The binder covers a largely nonpolar patch on the molybdopterin synthase sulfur carrier subunit: a proline- and phenylalanine-rich stretch near the C-terminus, an adjoining strand, and a helix bearing arginine and lysine.

Target: MPVTVRYFAGARAAAGVDSETRDAGTLDELVGQLVASHGERLEKVLTACSFLVDGTSTRDRSLALAPGAVVDVLPPFAGG

Starting antibody Fv: VH: QVQLVQSGAEVKKPGSSVKVSCKASGYTSDDPGDSWVRQAPGQGLEWMGRILPLFGITNYAQKFQGRVTITADKSTSTAYMELSSLRSEDTAVYYCARAEEGSLFFTAMGYWGQGTTVTVSS VL: QSVLTQPPSASGTPGQRVTISCSGSSSNMGNDFVNWYQQLPGTAPKLLIYDANERPRGVPDRFSGSKSGTSASLAISGLQSEDEADYYCAALDISSFEVVFGGGIKLTVL

Numbering is sequential along each chain. Binder residues are marked heavy or light, and unmarked residues are the target's. All structures and outcomes come from computational prediction and assessment of the interface, not from measurement.

## Round 1: heavy L52M

Heavy Leu52 in CDR-H2 rests against Pro75. What does L52M do?

Result: Predicted binding is about the same, so the start remains the current lead. Methionine also meets Pro75, apparently an equivalent nonpolar contact.

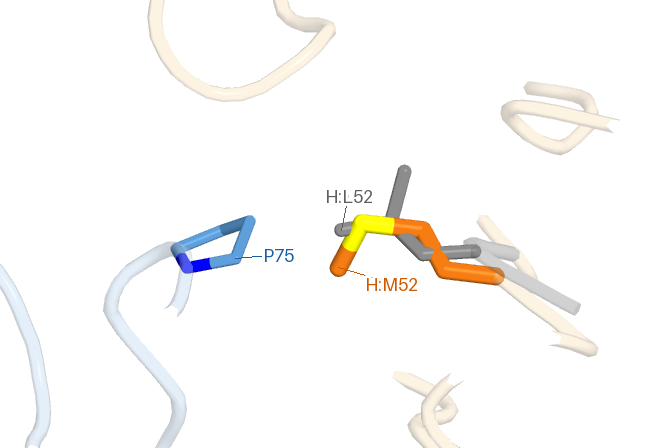
Heavy L52M beside Pro75, with the old side chain gray, the new one orange and target residues blue. These views use one predicted model apiece and draw its polar contacts as dashes; a bond that most other predictions lack is treated as absent in the text.

## Round 2: heavy D31V

Heavy Asp31 in CDR-H1 has no consistent target contact. Does D31V matter?

Result: Predicted binding is weaker. The variant cannot be placed reliably on the target, so contacts offer no explanation.

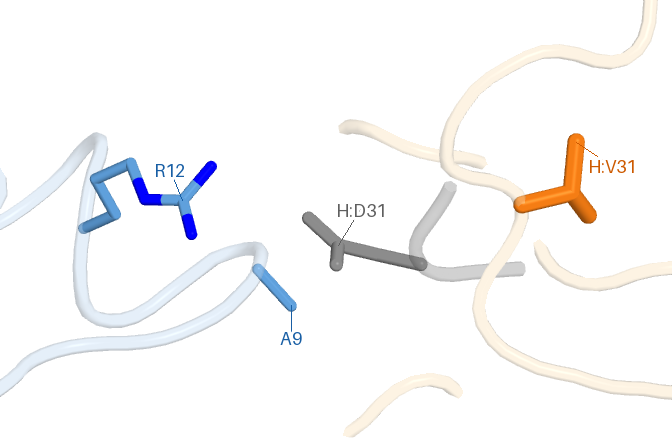
Heavy D31V overlaid on the earlier pose, near Ala9 and Arg12.

## Round 3: heavy G33I

Heavy Gly33 in CDR-H1 also lacks a steady partner. What happens when G33I adds a side chain?

Result: Predicted binding is stronger, and this becomes the current lead. Isoleucine only grazes Ala9 and Pro75, but heavy Arg50 now hydrogen-bonds to the Pro76 backbone, heavy Leu54 meets Phe8 and heavy Asn59 meets Phe77. The added bulk may help position CDR-H2.

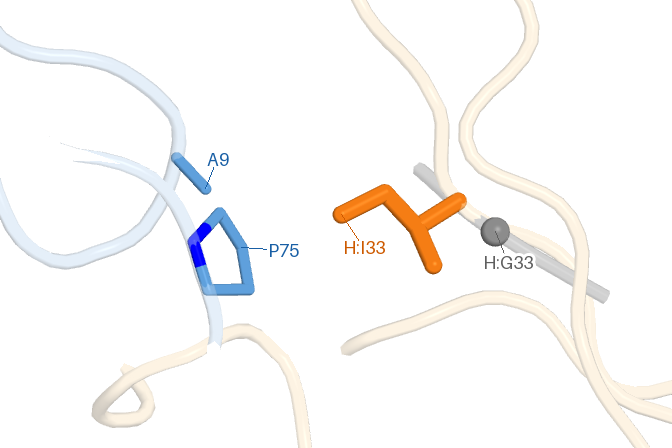
Heavy G33I with Ala9 and Pro75.

## Round 4: heavy F105S

Heavy Phe105 in CDR-H3 contacts Val45, Ala48, Cys49, Pro75 and Pro76. How does F105S fare?

Result: The mutation strengthens predicted binding and is kept. Serine merely brushes the prolines, and Arg41 loses a hydrogen bond and a salt bridge. However, heavy Asp31, Ile33 and Leu104 gain packing, suggesting that removing the ring lets other residues settle closer.

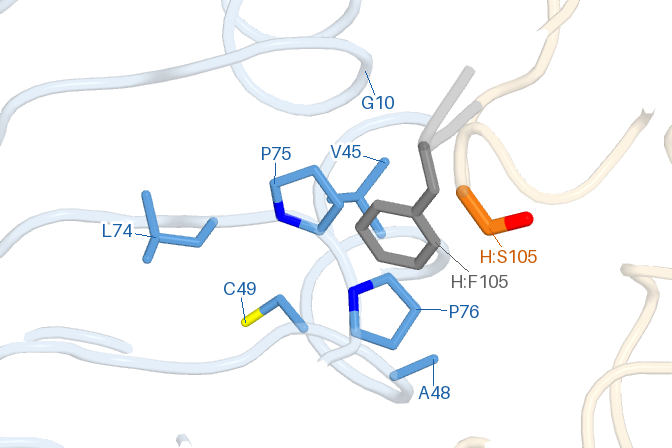
Heavy F105S with Val45, Ala48, Cys49, Pro75 and Pro76.

## Round 5: heavy S105Y

Heavy Ser105 skims Pro75 and Pro76. What follows from S105Y?

Result: Binding is predicted to be weaker. Tyrosine lies against Ala48 and Pro76, while light Ser95 loses its backbone hydrogen bond to Arg59. As with phenylalanine, the ring seems too bulky here.

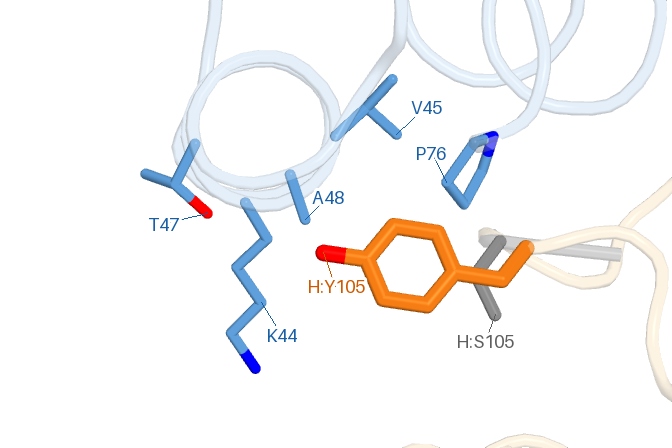
Heavy S105Y near Ala48 and Pro76.

## Round 6: light F33Y

Light Phe33 in CDR-L1 sits against Lys44 and Ala48. What does the hydroxyl of F33Y change?

Result: Predicted binding weakens. Tyrosine keeps Ala48 and hydrogen-bonds to the Lys44 and Val45 backbone, but heavy Leu104 trades Lys44 for Arg41, and light Ser95 releases Arg59. The new bonds may not repay the cost of burying a hydroxyl.

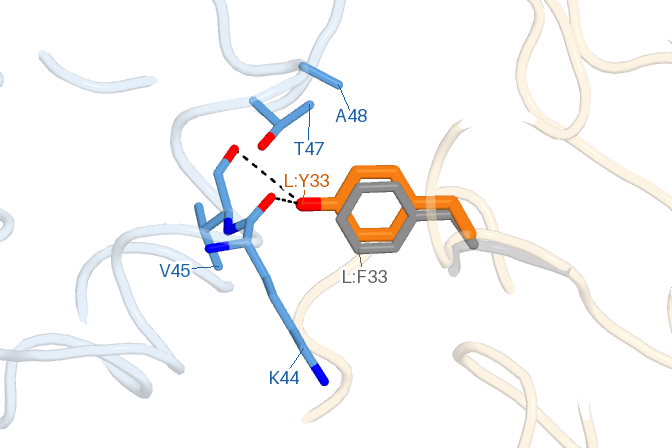
Light F33Y with Lys44, Val45 and Ala48.

## Round 7: heavy T58N

Heavy Thr58 in CDR-H2 just reaches Phe77. How does T58N compare?

Result: It gives weaker predicted binding. Asparagine grazes Ala78, while heavy Asp31 loses packing with Ala9 and heavy Phe55 with the target's Leu52. Threonine may support the loop's shape.

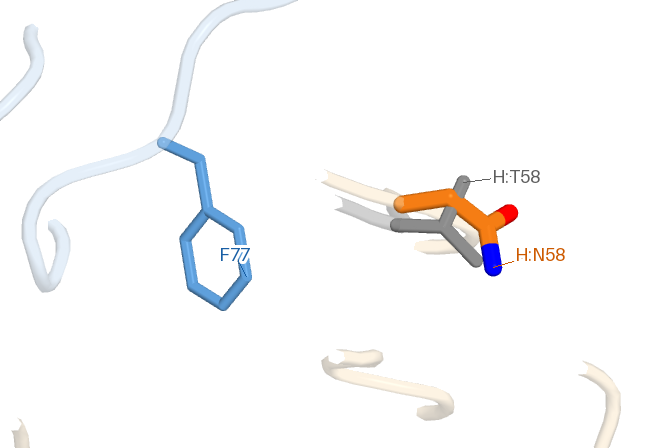
Heavy T58N beside Phe77.

## Round 8: heavy I57Y + heavy S105R + light F33W

Heavy Ile57 contacts Phe77, heavy Ser105 brushes Pro75 and Pro76, and light Phe33 meets Lys44 and Ala48. What if all three grow?

Result: Predicted binding is far weaker, and no reliable arrangement of the complex emerges. Crowding, or a positive charge near the basic helix, is plausible, but no single mutation can be blamed.

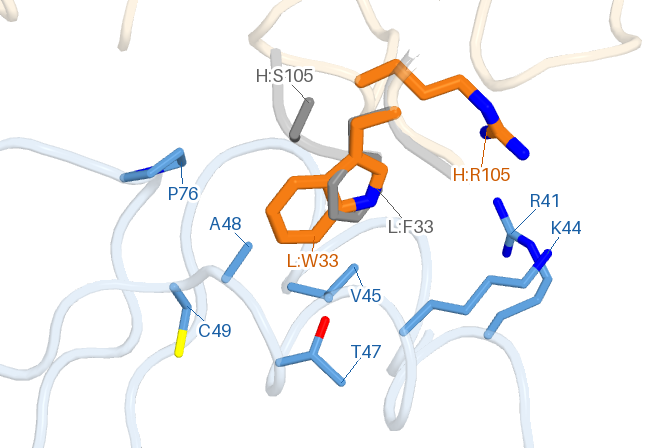
Light F33W + heavy S105R overlaid on the earlier pose, near Arg41, Lys44, Ala48 and Pro76.

## Round 9: heavy L52F

In the current lead, heavy Leu52 leans on Phe77. What does L52F do?

Result: Stronger predicted binding makes this the current lead. Phenylalanine spans Phe8, Pro75 and Phe77, and heavy Arg50 gains packing with Pro76. The broader ring probably covers this nonpolar patch more fully.

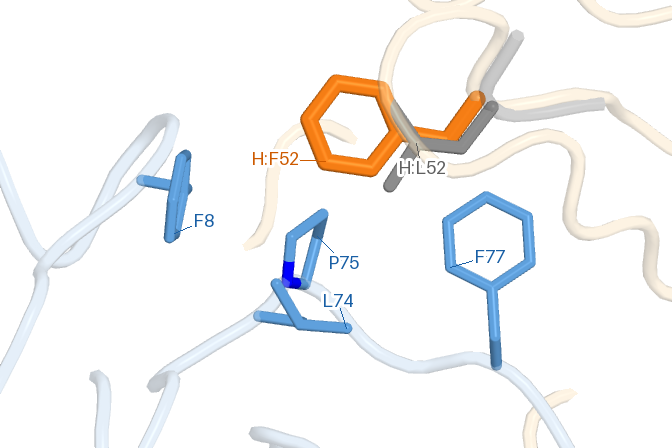
Heavy L52F with Phe8, Pro75 and Phe77.

## Round 10: heavy R50L

Heavy Arg50 in CDR-H2 hydrogen-bonds to the Pro76 backbone and lies along Pro76 and Phe77. What is the effect of R50L?

Result: Predicted binding becomes far weaker. Leucine retains only Phe77, and CDR-H1 loses contacts with Phe8, Ala9 and Arg12. Arginine likely anchors the target's backbone through a bond that leucine's side chain cannot make.

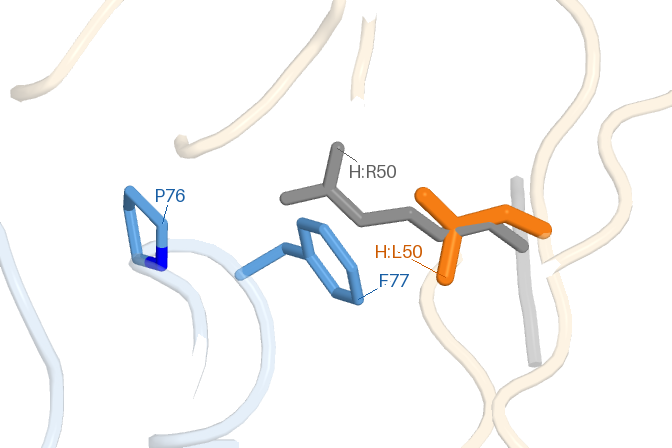
Heavy R50L with Pro76 and Phe77.

## Round 11: light S95I

Light Ser95 in CDR-L3 makes a backbone hydrogen bond to Arg59. Does S95I alter anything?

Result: Predicted binding is essentially unchanged. The bond persists, presumably because it does not depend on the side chain, and the current lead stays.

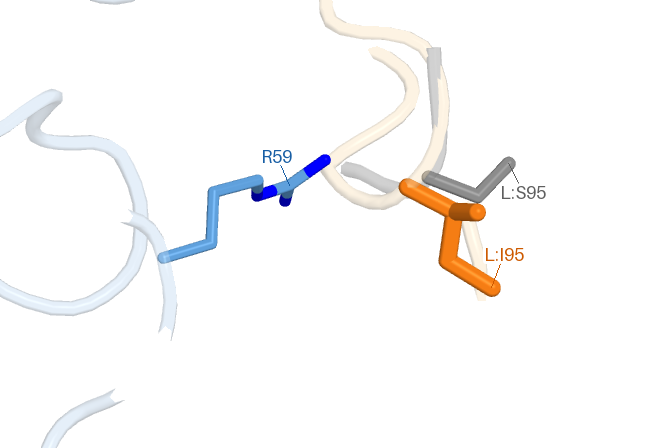
Light S95I beside Arg59.

## Round 12: heavy F106V

Heavy Phe106 in CDR-H3 covers Ala9 and Gly10. How does F106V fare?

Result: Predicted binding is weaker. Valine meets Pro75 instead, while heavy Asp31 loses packing with Phe8 and Ala9, and heavy Phe55 with Asp72. These indirect losses may explain the decline.

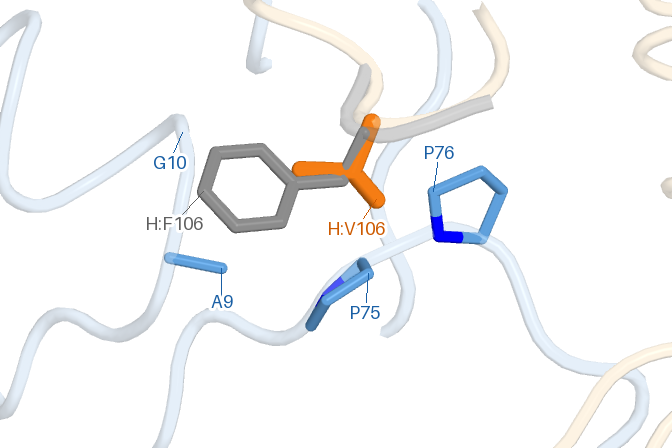
Heavy F106V with Ala9, Gly10 and Pro75.

## Round 13: heavy D31E

Heavy Asp31 now touches Phe8 and Ala9, hydrogen-bonds to the Ala9 backbone and forms a salt bridge with Arg12. What does D31E change?

Result: Predicted binding holds level, and aspartate stays. Glutamate preserves both polar interactions, which may suffice even though heavy Asp30 loses its own bridge to Arg12.

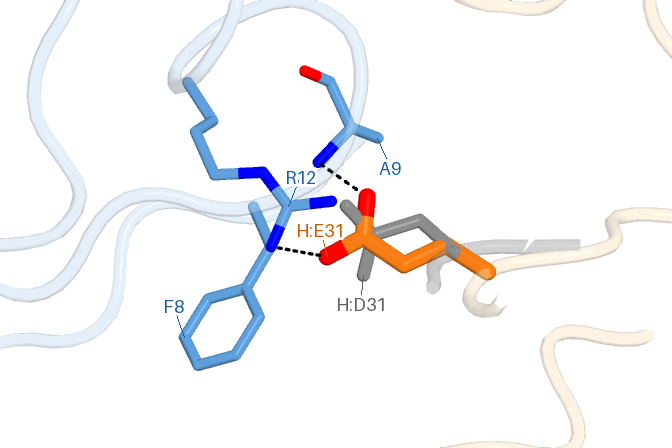
Heavy D31E with Phe8, Ala9 and Arg12.

## Round 14: light I94Y

Light Ile94 in CDR-L3 makes glancing contact with Thr47 and Arg59. What comes of I94Y?

Result: The mutation weakens predicted binding. Tyrosine reaches Ala48, but heavy Asp30, Asp31 and Arg50 lose contacts, perhaps because the ring shifts the binder.

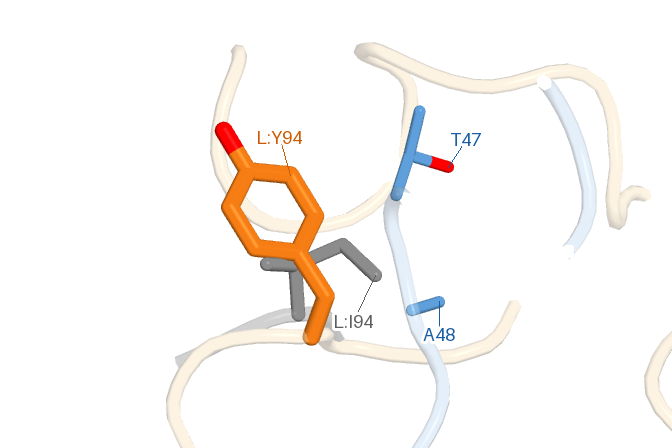
Light I94Y with Thr47 and Ala48.

## Round 15: heavy D31W

Heavy Asp31 engages Phe8, Ala9 and Arg12. What happens when D31W exchanges its charge for a large ring?

Result: Predicted binding is similar, so the current lead stands. Tryptophan lies against the same residues, and its broad surface may offset the lost polar bonds.

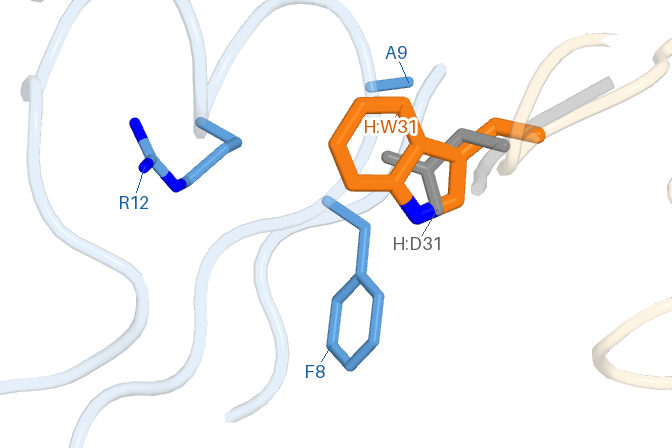
Heavy D31W with Phe8, Ala9 and Arg12.

## Round 16: heavy F52M + heavy F106G + light I94L

Heavy Phe52 spans Phe8, Pro75 and Phe77, heavy Phe106 covers Ala9 and Gly10, and light Ile94 skims Thr47 and Arg59. How do these mutations fare together?

Result: Predicted binding is stronger, and all three are kept. Heavy Met52 retains Pro75 and Phe77, heavy Gly106 has no stable contact, and light Leu94 reaches Ala48. Heavy Asn59 gains a hydrogen bond to the Ala78 backbone, and light Asp32 and Phe97 gain packing. The binder may seat better overall, but the credit cannot be divided.

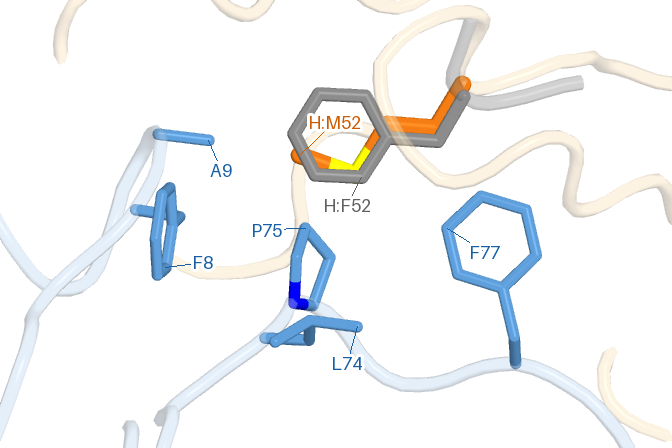
Heavy F52M with Phe8, Pro75 and Phe77.

## What the target wants

The best design comes from round 16 and carries heavy G33I + L52M + F105S + F106G with light I94L. Its predicted binding is far stronger than the start's, with a confidently modelled interface.

Final design: VH: QVQLVQSGAEVKKPGSSVKVSCKASGYTSDDPIDSWVRQAPGQGLEWMGRIMPLFGITNYAQKFQGRVTITADKSTSTAYMELSSLRSEDTAVYYCARAEEGSLSGTAMGYWGQGTTVTVSS VL: QSVLTQPPSASGTPGQRVTISCSGSSSNMGNDFVNWYQQLPGTAPKLLIYDANERPRGVPDRFSGSKSGTSASLAISGLQSEDEADYYCAALDLSSFEVVFGGGIKLTVL

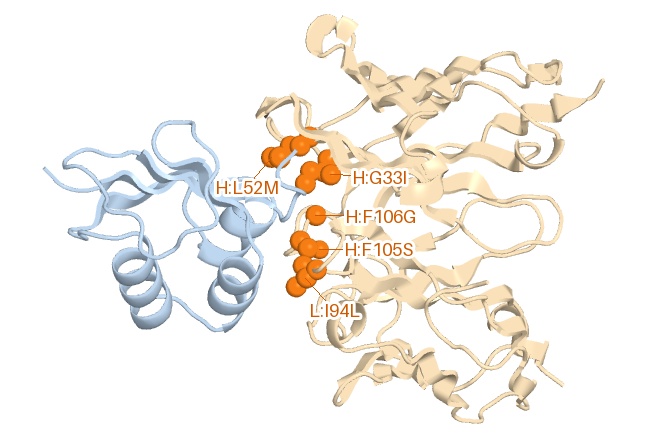
The final complex, with the target pale blue, the binder pale orange and side chains that differ from the start as orange spheres.

The predictions favor nonpolar side chains at heavy 33, 52, 54, 55 and 57 and light 97, covering Phe8 and the stretch from Leu74 to Ala78. Heavy Arg50 and Asn59 add hydrogen bonds to that stretch's backbone. Along the helix, the favored design places heavy Leu104 against Arg41, Lys44 and Val45, sets light Phe33 and Leu94 against Ala48, and pairs light Asp32 with Lys44.

More contact at one residue does not guarantee stronger predicted binding: small serine outranks both aromatics tried at heavy 105. Glycine at heavy 106 is supported only in combination. Once engaged, heavy 31 accepts aspartate, glutamate or tryptophan, and light 95 tolerates isoleucine.

The predictions argue most against leucine at heavy 50 and against enlarging heavy 57, heavy 105 and light 33 together. They also disfavor tyrosine at light 33 or 94, asparagine at heavy 58 and, in the designs where it is tried, valine at heavy 31 or 106.